Reshaping a minibinder against a HEAT repeat protein

The target is a HEAT repeat domain-containing protein, or possibly one domain of it. Its site spans helices and loops, mixing aromatic side chains with numerous arginines.

Target sequence: MHTPADHLELARTENDGRVLHRLVRSPYPFVWQALAANPHTPPAALLELSAARDSAWNDNRLLRLLAEHPRADRTVLRAVLDATAAVLAEGERPYAAVLALAGREELEAGEVERLGTLRGASARLRGLLARRLDSRAPDRA

Starting minibinder: SSAEELLALALEQLKEMVAEYLAAKKRDDDDDDDDDDYGEYDFVDDNGHASGAKLLKVMSEHLESQVKRFVRQ

Modelled complex:
Amino acid sequence: MHTPADHLELARTENDGRVLHRLVRSPYPFVWQALAANPHTPPAALLELSAARDSAWNDNRLLRLLAEHPRADRTVLRAVLDATAAVLAEGERPYAAVLALAGREELEAGEVERLGTLRGASARLRGLLARRLDSRAPDRA
Amino acid sequence: SSAEELLALALEQLKEMVAEYLAAKKRDDDDDDDDDDYGEYDFVDDNGHASGAKLLKVMSEHLESQVKRFVRQ
């Protein structure tokens, strides 16, 4: 594996979780995003990715992808929630990630609702968040 | 070739940023409070209007970050 494009192609197409996990060390946000989009990426790698930082654009995309990931367990989703809260508290607006988290039943509604109280959260976001949380199926056992 | 590959990827991301800004501006110009399509970055300012200043900020930060990573290679 030699070029950034080679890393990216491997992150997109590989199904071996051990190989995918090693790619987290790649210095390229494109690779991190491809890993967060690959359904085979293991939870331990997703957790490491939740701490990766670059630019507001790349960070917001990465957090959304992690929040939507089929293998993100509660530990990963809690880390993504905490990272998203930190970004909101600084006045940024990672709204796609916030709304993706609202769809995850692994997180309690109150945990996600509290994101709407942070500096970056507008009244519009709070309304969207409330609707997403109400649309969850809380009666599913 | 690696430099060209990195440049091509960065340019595609800039195109995505512009496209999301234009979508936000279109929603701002339409009297549609449809609430569902936030992209990767919220280009709407505190007054509810799409902000070109935010577009410039996010593009500048992104390019600076990519240049720093490229130089480290």

The 73-residue binder meets the site with two helices and the acidic loop between them. All structures and outcomes here come from computation, not measurement. Each mutant is compared with the baseline, the best design so far.

The first mutant swaps E to D at position 5, Y to F at 38 and E to W at 40, and predicted affinity falls. In the binder's loop, E40 forms salt bridges with target R61 and R64, whereas tryptophan only grazes target R124. F38 lacks tyrosine's hydrogen bond to that same R124, and D5 moves from target A5 to T3 and P4. Lost charge pairing is a plausible cause, though the swaps are not separated.

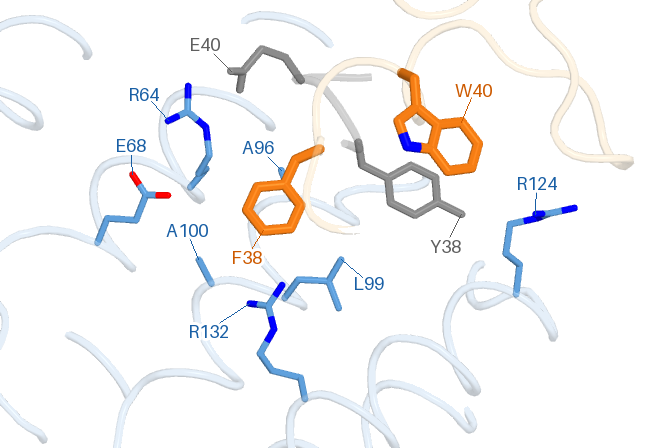
Y to F at 38 and E to W at 40, with old side chains gray, new ones orange and target residues, including R64, L99 and R124, blue. Here and below, any dashes link polar atoms that lie close in one sampled model; the text goes by what most predictions agree on, which may be fewer bonds.

Swapping Y to I at position 38 is predicted to preserve affinity. Isoleucine gives up target R124 but still rests against Y95, L99 and L128, suggesting that hydrophobic contact matters more here than the hydrogen bond. The baseline keeps tyrosine.

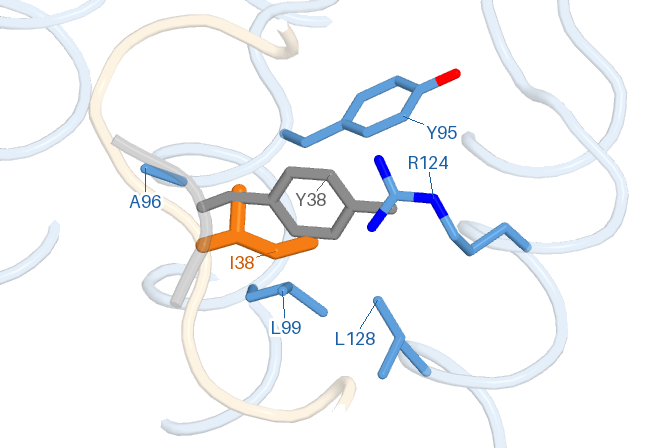
Y to I at 38, beside target Y95, L99, R124 and L128.

Modelled binding after M to I at position 17, E to Y at 40 and Q to A at 66 is tentatively reduced. I17 still touches target W57, but Y40 forfeits the arginine salt bridges, A66 loses a hydrogen bond to target D54, and the binder shifts. An aromatic ring again seems a poor substitute for E40.

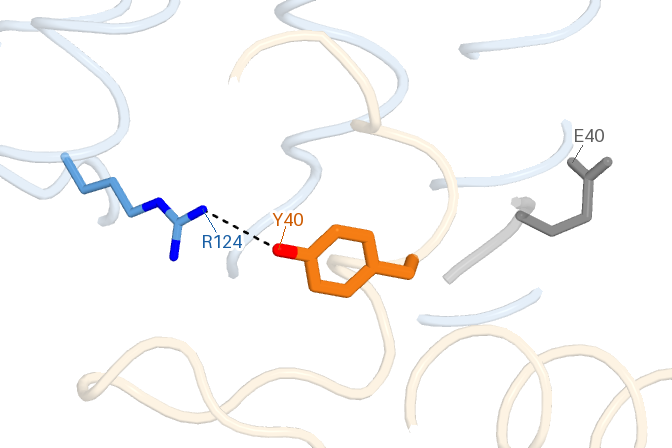
E to Y at 40 near target R124, with the old binder superimposed on the new pose.

With E to D at position 16, E to M at 20 and Q to M at 73, the binder is expected to bind less avidly. Both first-helix positions stay against target W57, but the shorter D16 loses the salt bridge to target R61. M73 lies against target P27 and Y28 without glutamine's hydrogen bond. No single swap can be blamed.

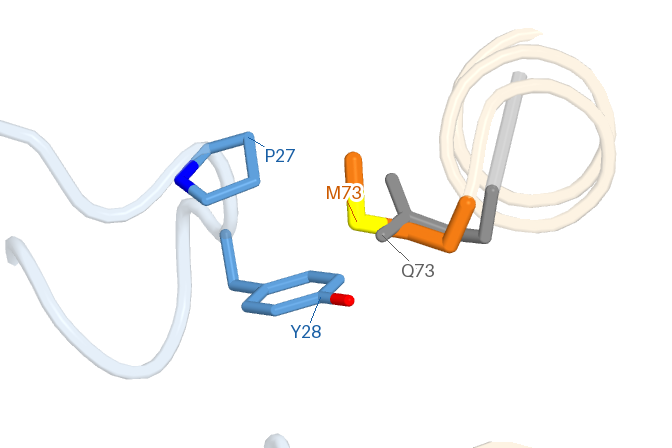
Q to M at 73, beside target P27 and Y28.

The swap of R to L at position 69 is computed to be neutral. From the second helix, arginine pairs with target D54 and hydrogen-bonds to the backbone of P27 and R53. Leucine simply leans on target Y28 and P29, so that polar network appears replaceable. The swap is not kept.

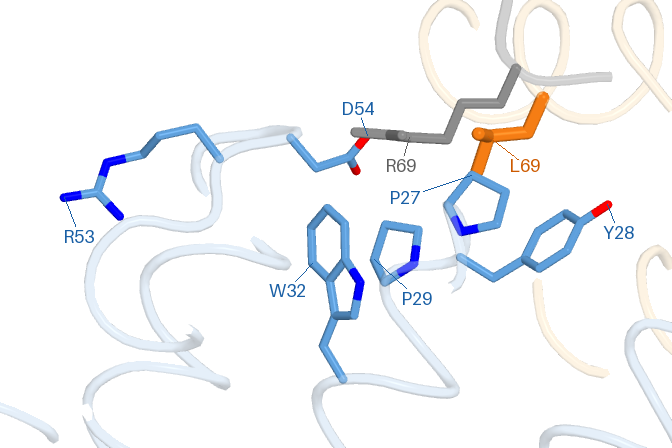
R to L at 69, with target P27, Y28, P29, R53 and D54.

Introduced into the baseline, Y to H at position 41 impairs predicted binding. This loop tyrosine covers target A56 and W57, while histidine reaches only W57. The smaller, more polar ring probably fills the space less well.

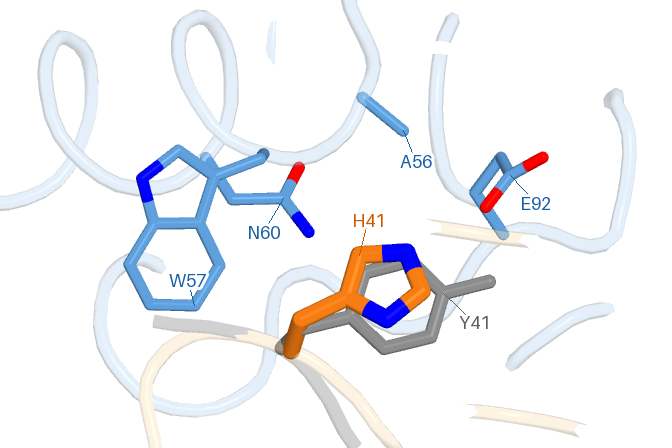
Y to H at 41, near target A56, W57, N60 and E92.

The mutant with E to Y at position 16, D to P at 34 and Q to L at 73 shows a predicted loss of affinity. Y16 retains target W57 without the R61 salt bridge, and L73 trades a hydrogen bond to target Y28 for nonpolar contact with P4. P34 brushes target L128 and R131, where aspartate has no stable partner. Their separate effects are unknown.

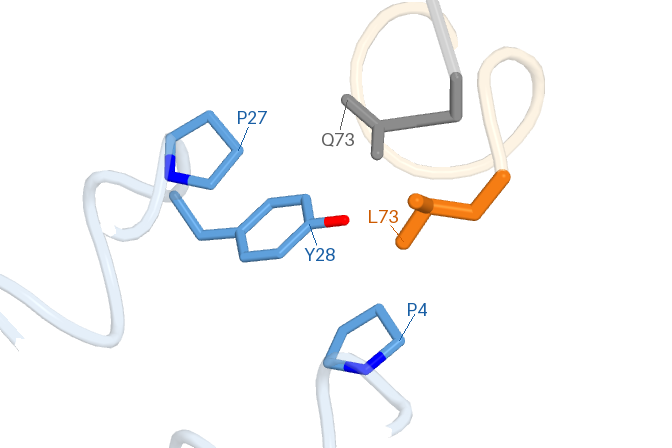
Q to L at 73, with target P4, P27 and Y28.

Together, M to F at position 17, H to F at 62 and R to W at 69 are predicted to reduce affinity. F17 stays on target W57, F62 loses a hydrogen bond to target S55, and W69 exchanges arginine's polar network for contact with target Y28, P29 and F30. Adding rings near an aromatic surface is apparently not enough.

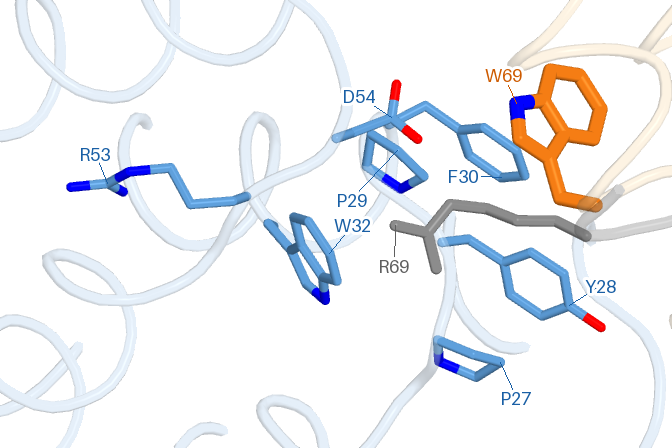
R to W at 69, with target Y28, P29, F30, W32 and D54.

Computed binding after E to M at position 20, D to N at 42 and E to I at 61 is sharply reduced. In the baseline, E20 touches target W57, D42 pairs with target R93, and E61 skims target S55 and A56. The mutant cannot be placed reliably, so its contacts are unknown. Removing three acids may weaken attraction to this arginine-rich site.

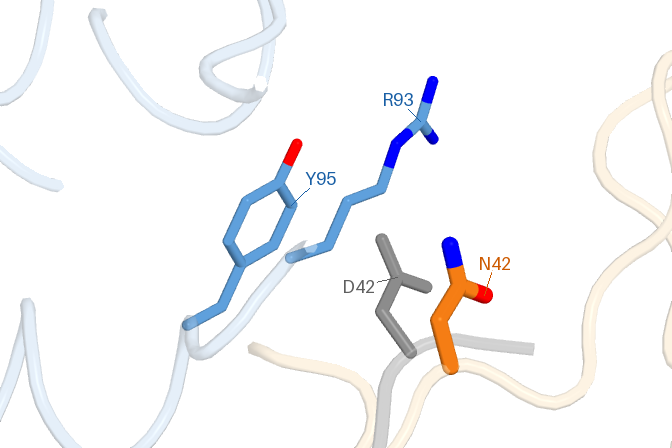
D to N at 42, with target R93 and Y95.

With E to I at position 61 alone, the prediction is that the binder may well hold less tightly. Isoleucine loses the faint contact with target S55 and A56, and binder D42 loses its salt bridge to target R93. The milder decline suggests that this swap explains only part of the preceding result.

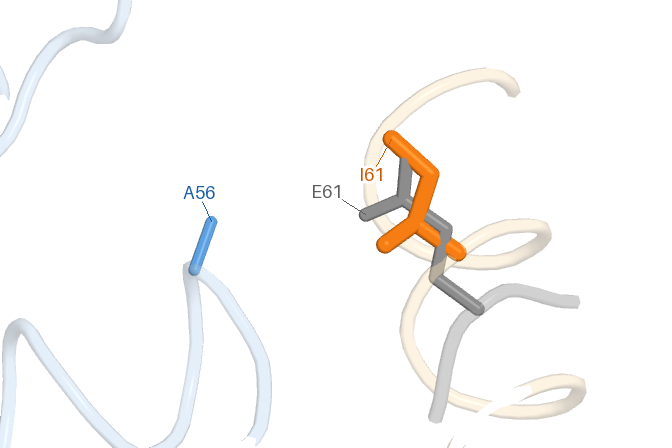
E to I at 61, near target A56.

Changing D to N at position 45 amounts to a neutral step in predicted affinity. The loop aspartate only grazes target R93 and asparagine finds no lasting partner, so there is probably little to lose. The baseline stands.

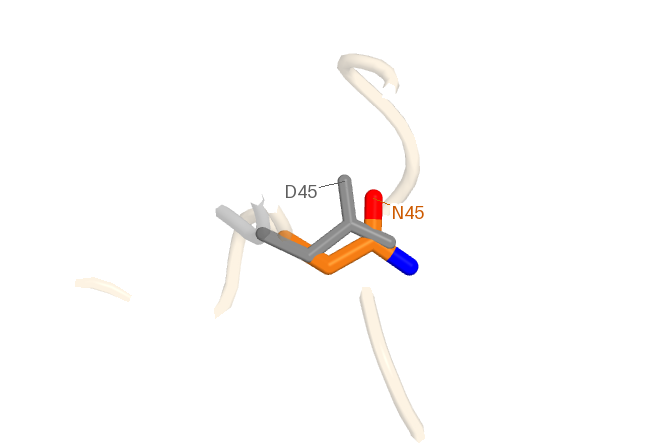
D to N at 45, with no target residue near enough to draw.

Placed in the baseline, Y to M at position 38, E to L at 61 and R to A at 69 leave modelled binding about the same. Methionine preserves the packing against target Y95, L99, R124 and L128. L61 has no stable contact, and A69 sits by target P4, Y28 and F30 instead of pairing with D54. The contacts do not explain why losing E61 is tolerated here. None of these swaps is kept.

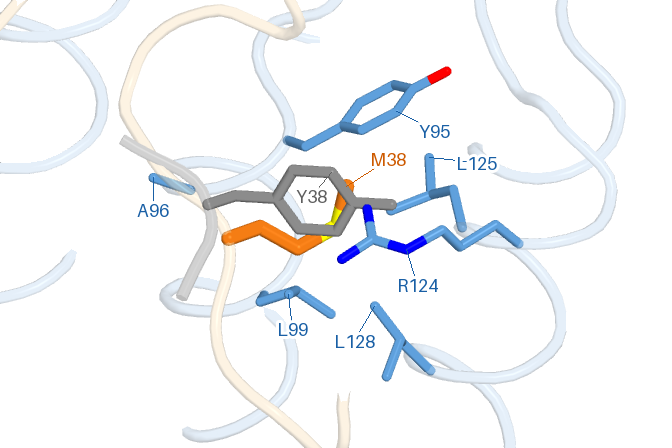
Y to M at 38, among target Y95, L99, R124 and L128.

The mutant with Y to R at position 41 loses predicted affinity. Arginine abandons target A56 and W57, and neighbouring binder residues Y38 and E40 also lose contacts. As with histidine, a more polar side chain seems unable to seat the loop as tyrosine does.

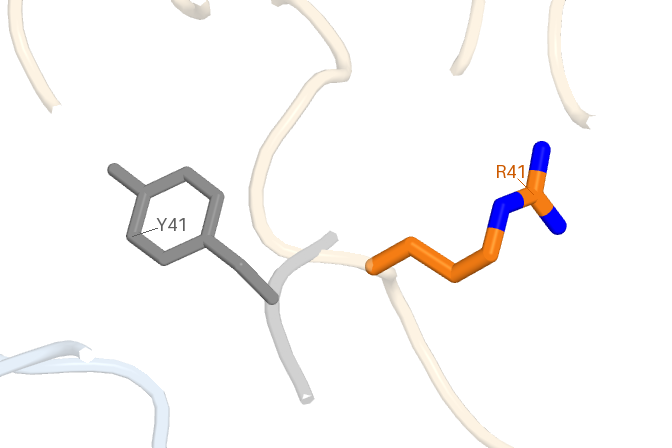
Y to R at 41, with the old binder superimposed on the new pose.

Combining D to K at position 35, E to R at 40 and K to R at 57 is predicted to lower affinity. R57 gains a salt bridge to target E92, but K35 loses the one to target R131, and R40 loses those to target R61 and R64. Placing positive charges opposite arginines is the likely cost.

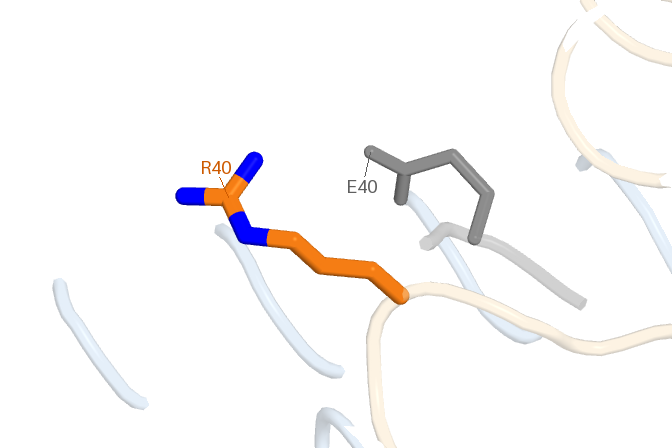
E to R at 40, with the old binder overlaid on the new pose.

Predicted binding after A to L at position 10 is tentatively improved. Alanine, in the first helix, lightly touches target F30, while leucine has no persistent target contact. Elsewhere, binder Y41 gains target R93 and binder E61 engages target S55 and A56, although the D42 salt bridge goes. The benefit may be indirect, perhaps through the binder's own packing. This mutant becomes the baseline.

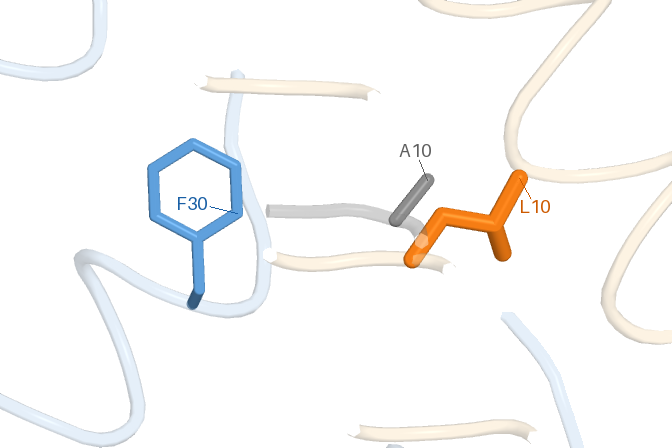
A to L at 10, near target F30.

With E to R at position 16, H to F at 62 and Q to N at 73, the new baseline is expected to bind more avidly still. F62 leaves target S55 to lie against W57 and N58, while N73 keeps target P27 but loses Y28. R16 stays on target W57 despite the nearby like charges of R61 and R64, so the former salt bridge appears dispensable. Binder K54 also gains a salt bridge to target E92. Since F62 occurs in a weaker mutant too, credit belongs to the combination, and all three swaps are kept.

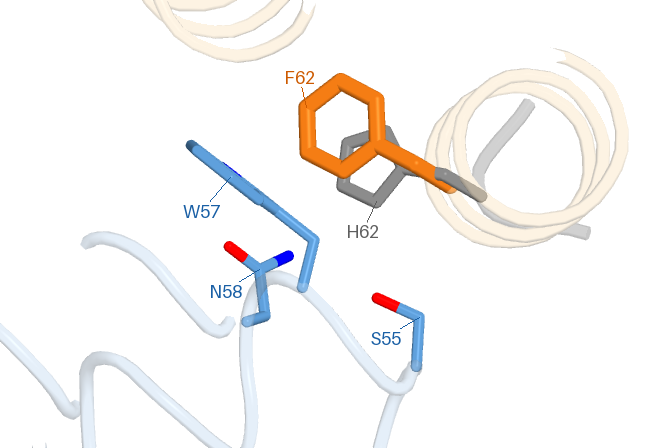
H to F at 62, with target S55, W57 and N58.

This last mutant, carrying L10, R16, F62 and N73, is the best overall. It has a confidently modelled interface and is predicted to bind far better than the starting design.

Final sequence: SSAEELLALLLEQLKRMVAEYLAAKKRDDDDDDDDDDYGEYDFVDDNGHASGAKLLKVMSEFLESQVKRFVRN

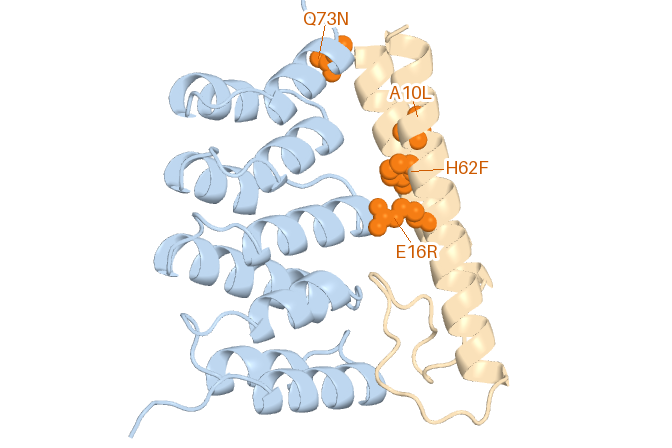
The final complex, with the target pale blue, the binder pale orange and side chains that differ from the start as orange spheres.

The predictions favor an acidic binder loop facing the target's arginines. In the final design, E40 pairs with target R61 and R64, D35 and D36 with target R131, D42 with target R124, and D46 with target R93. Binder position 41 prefers tyrosine to histidine or arginine, while 38 accepts several sizeable hydrophobic side chains against target L99 and L128. Target W57 is surrounded by the rings and long side chains of binder R16, M17, E20, Y41, F43 and F62.

On the binder's helices and tail, the predictions favor leucine at 10, glutamate over isoleucine at 61, and R16, F62 and N73 as a set, while 69 tolerates leucine. They argue against stripping several acids at once and, although these were tested only alongside other swaps, against aromatic or positive side chains at 40.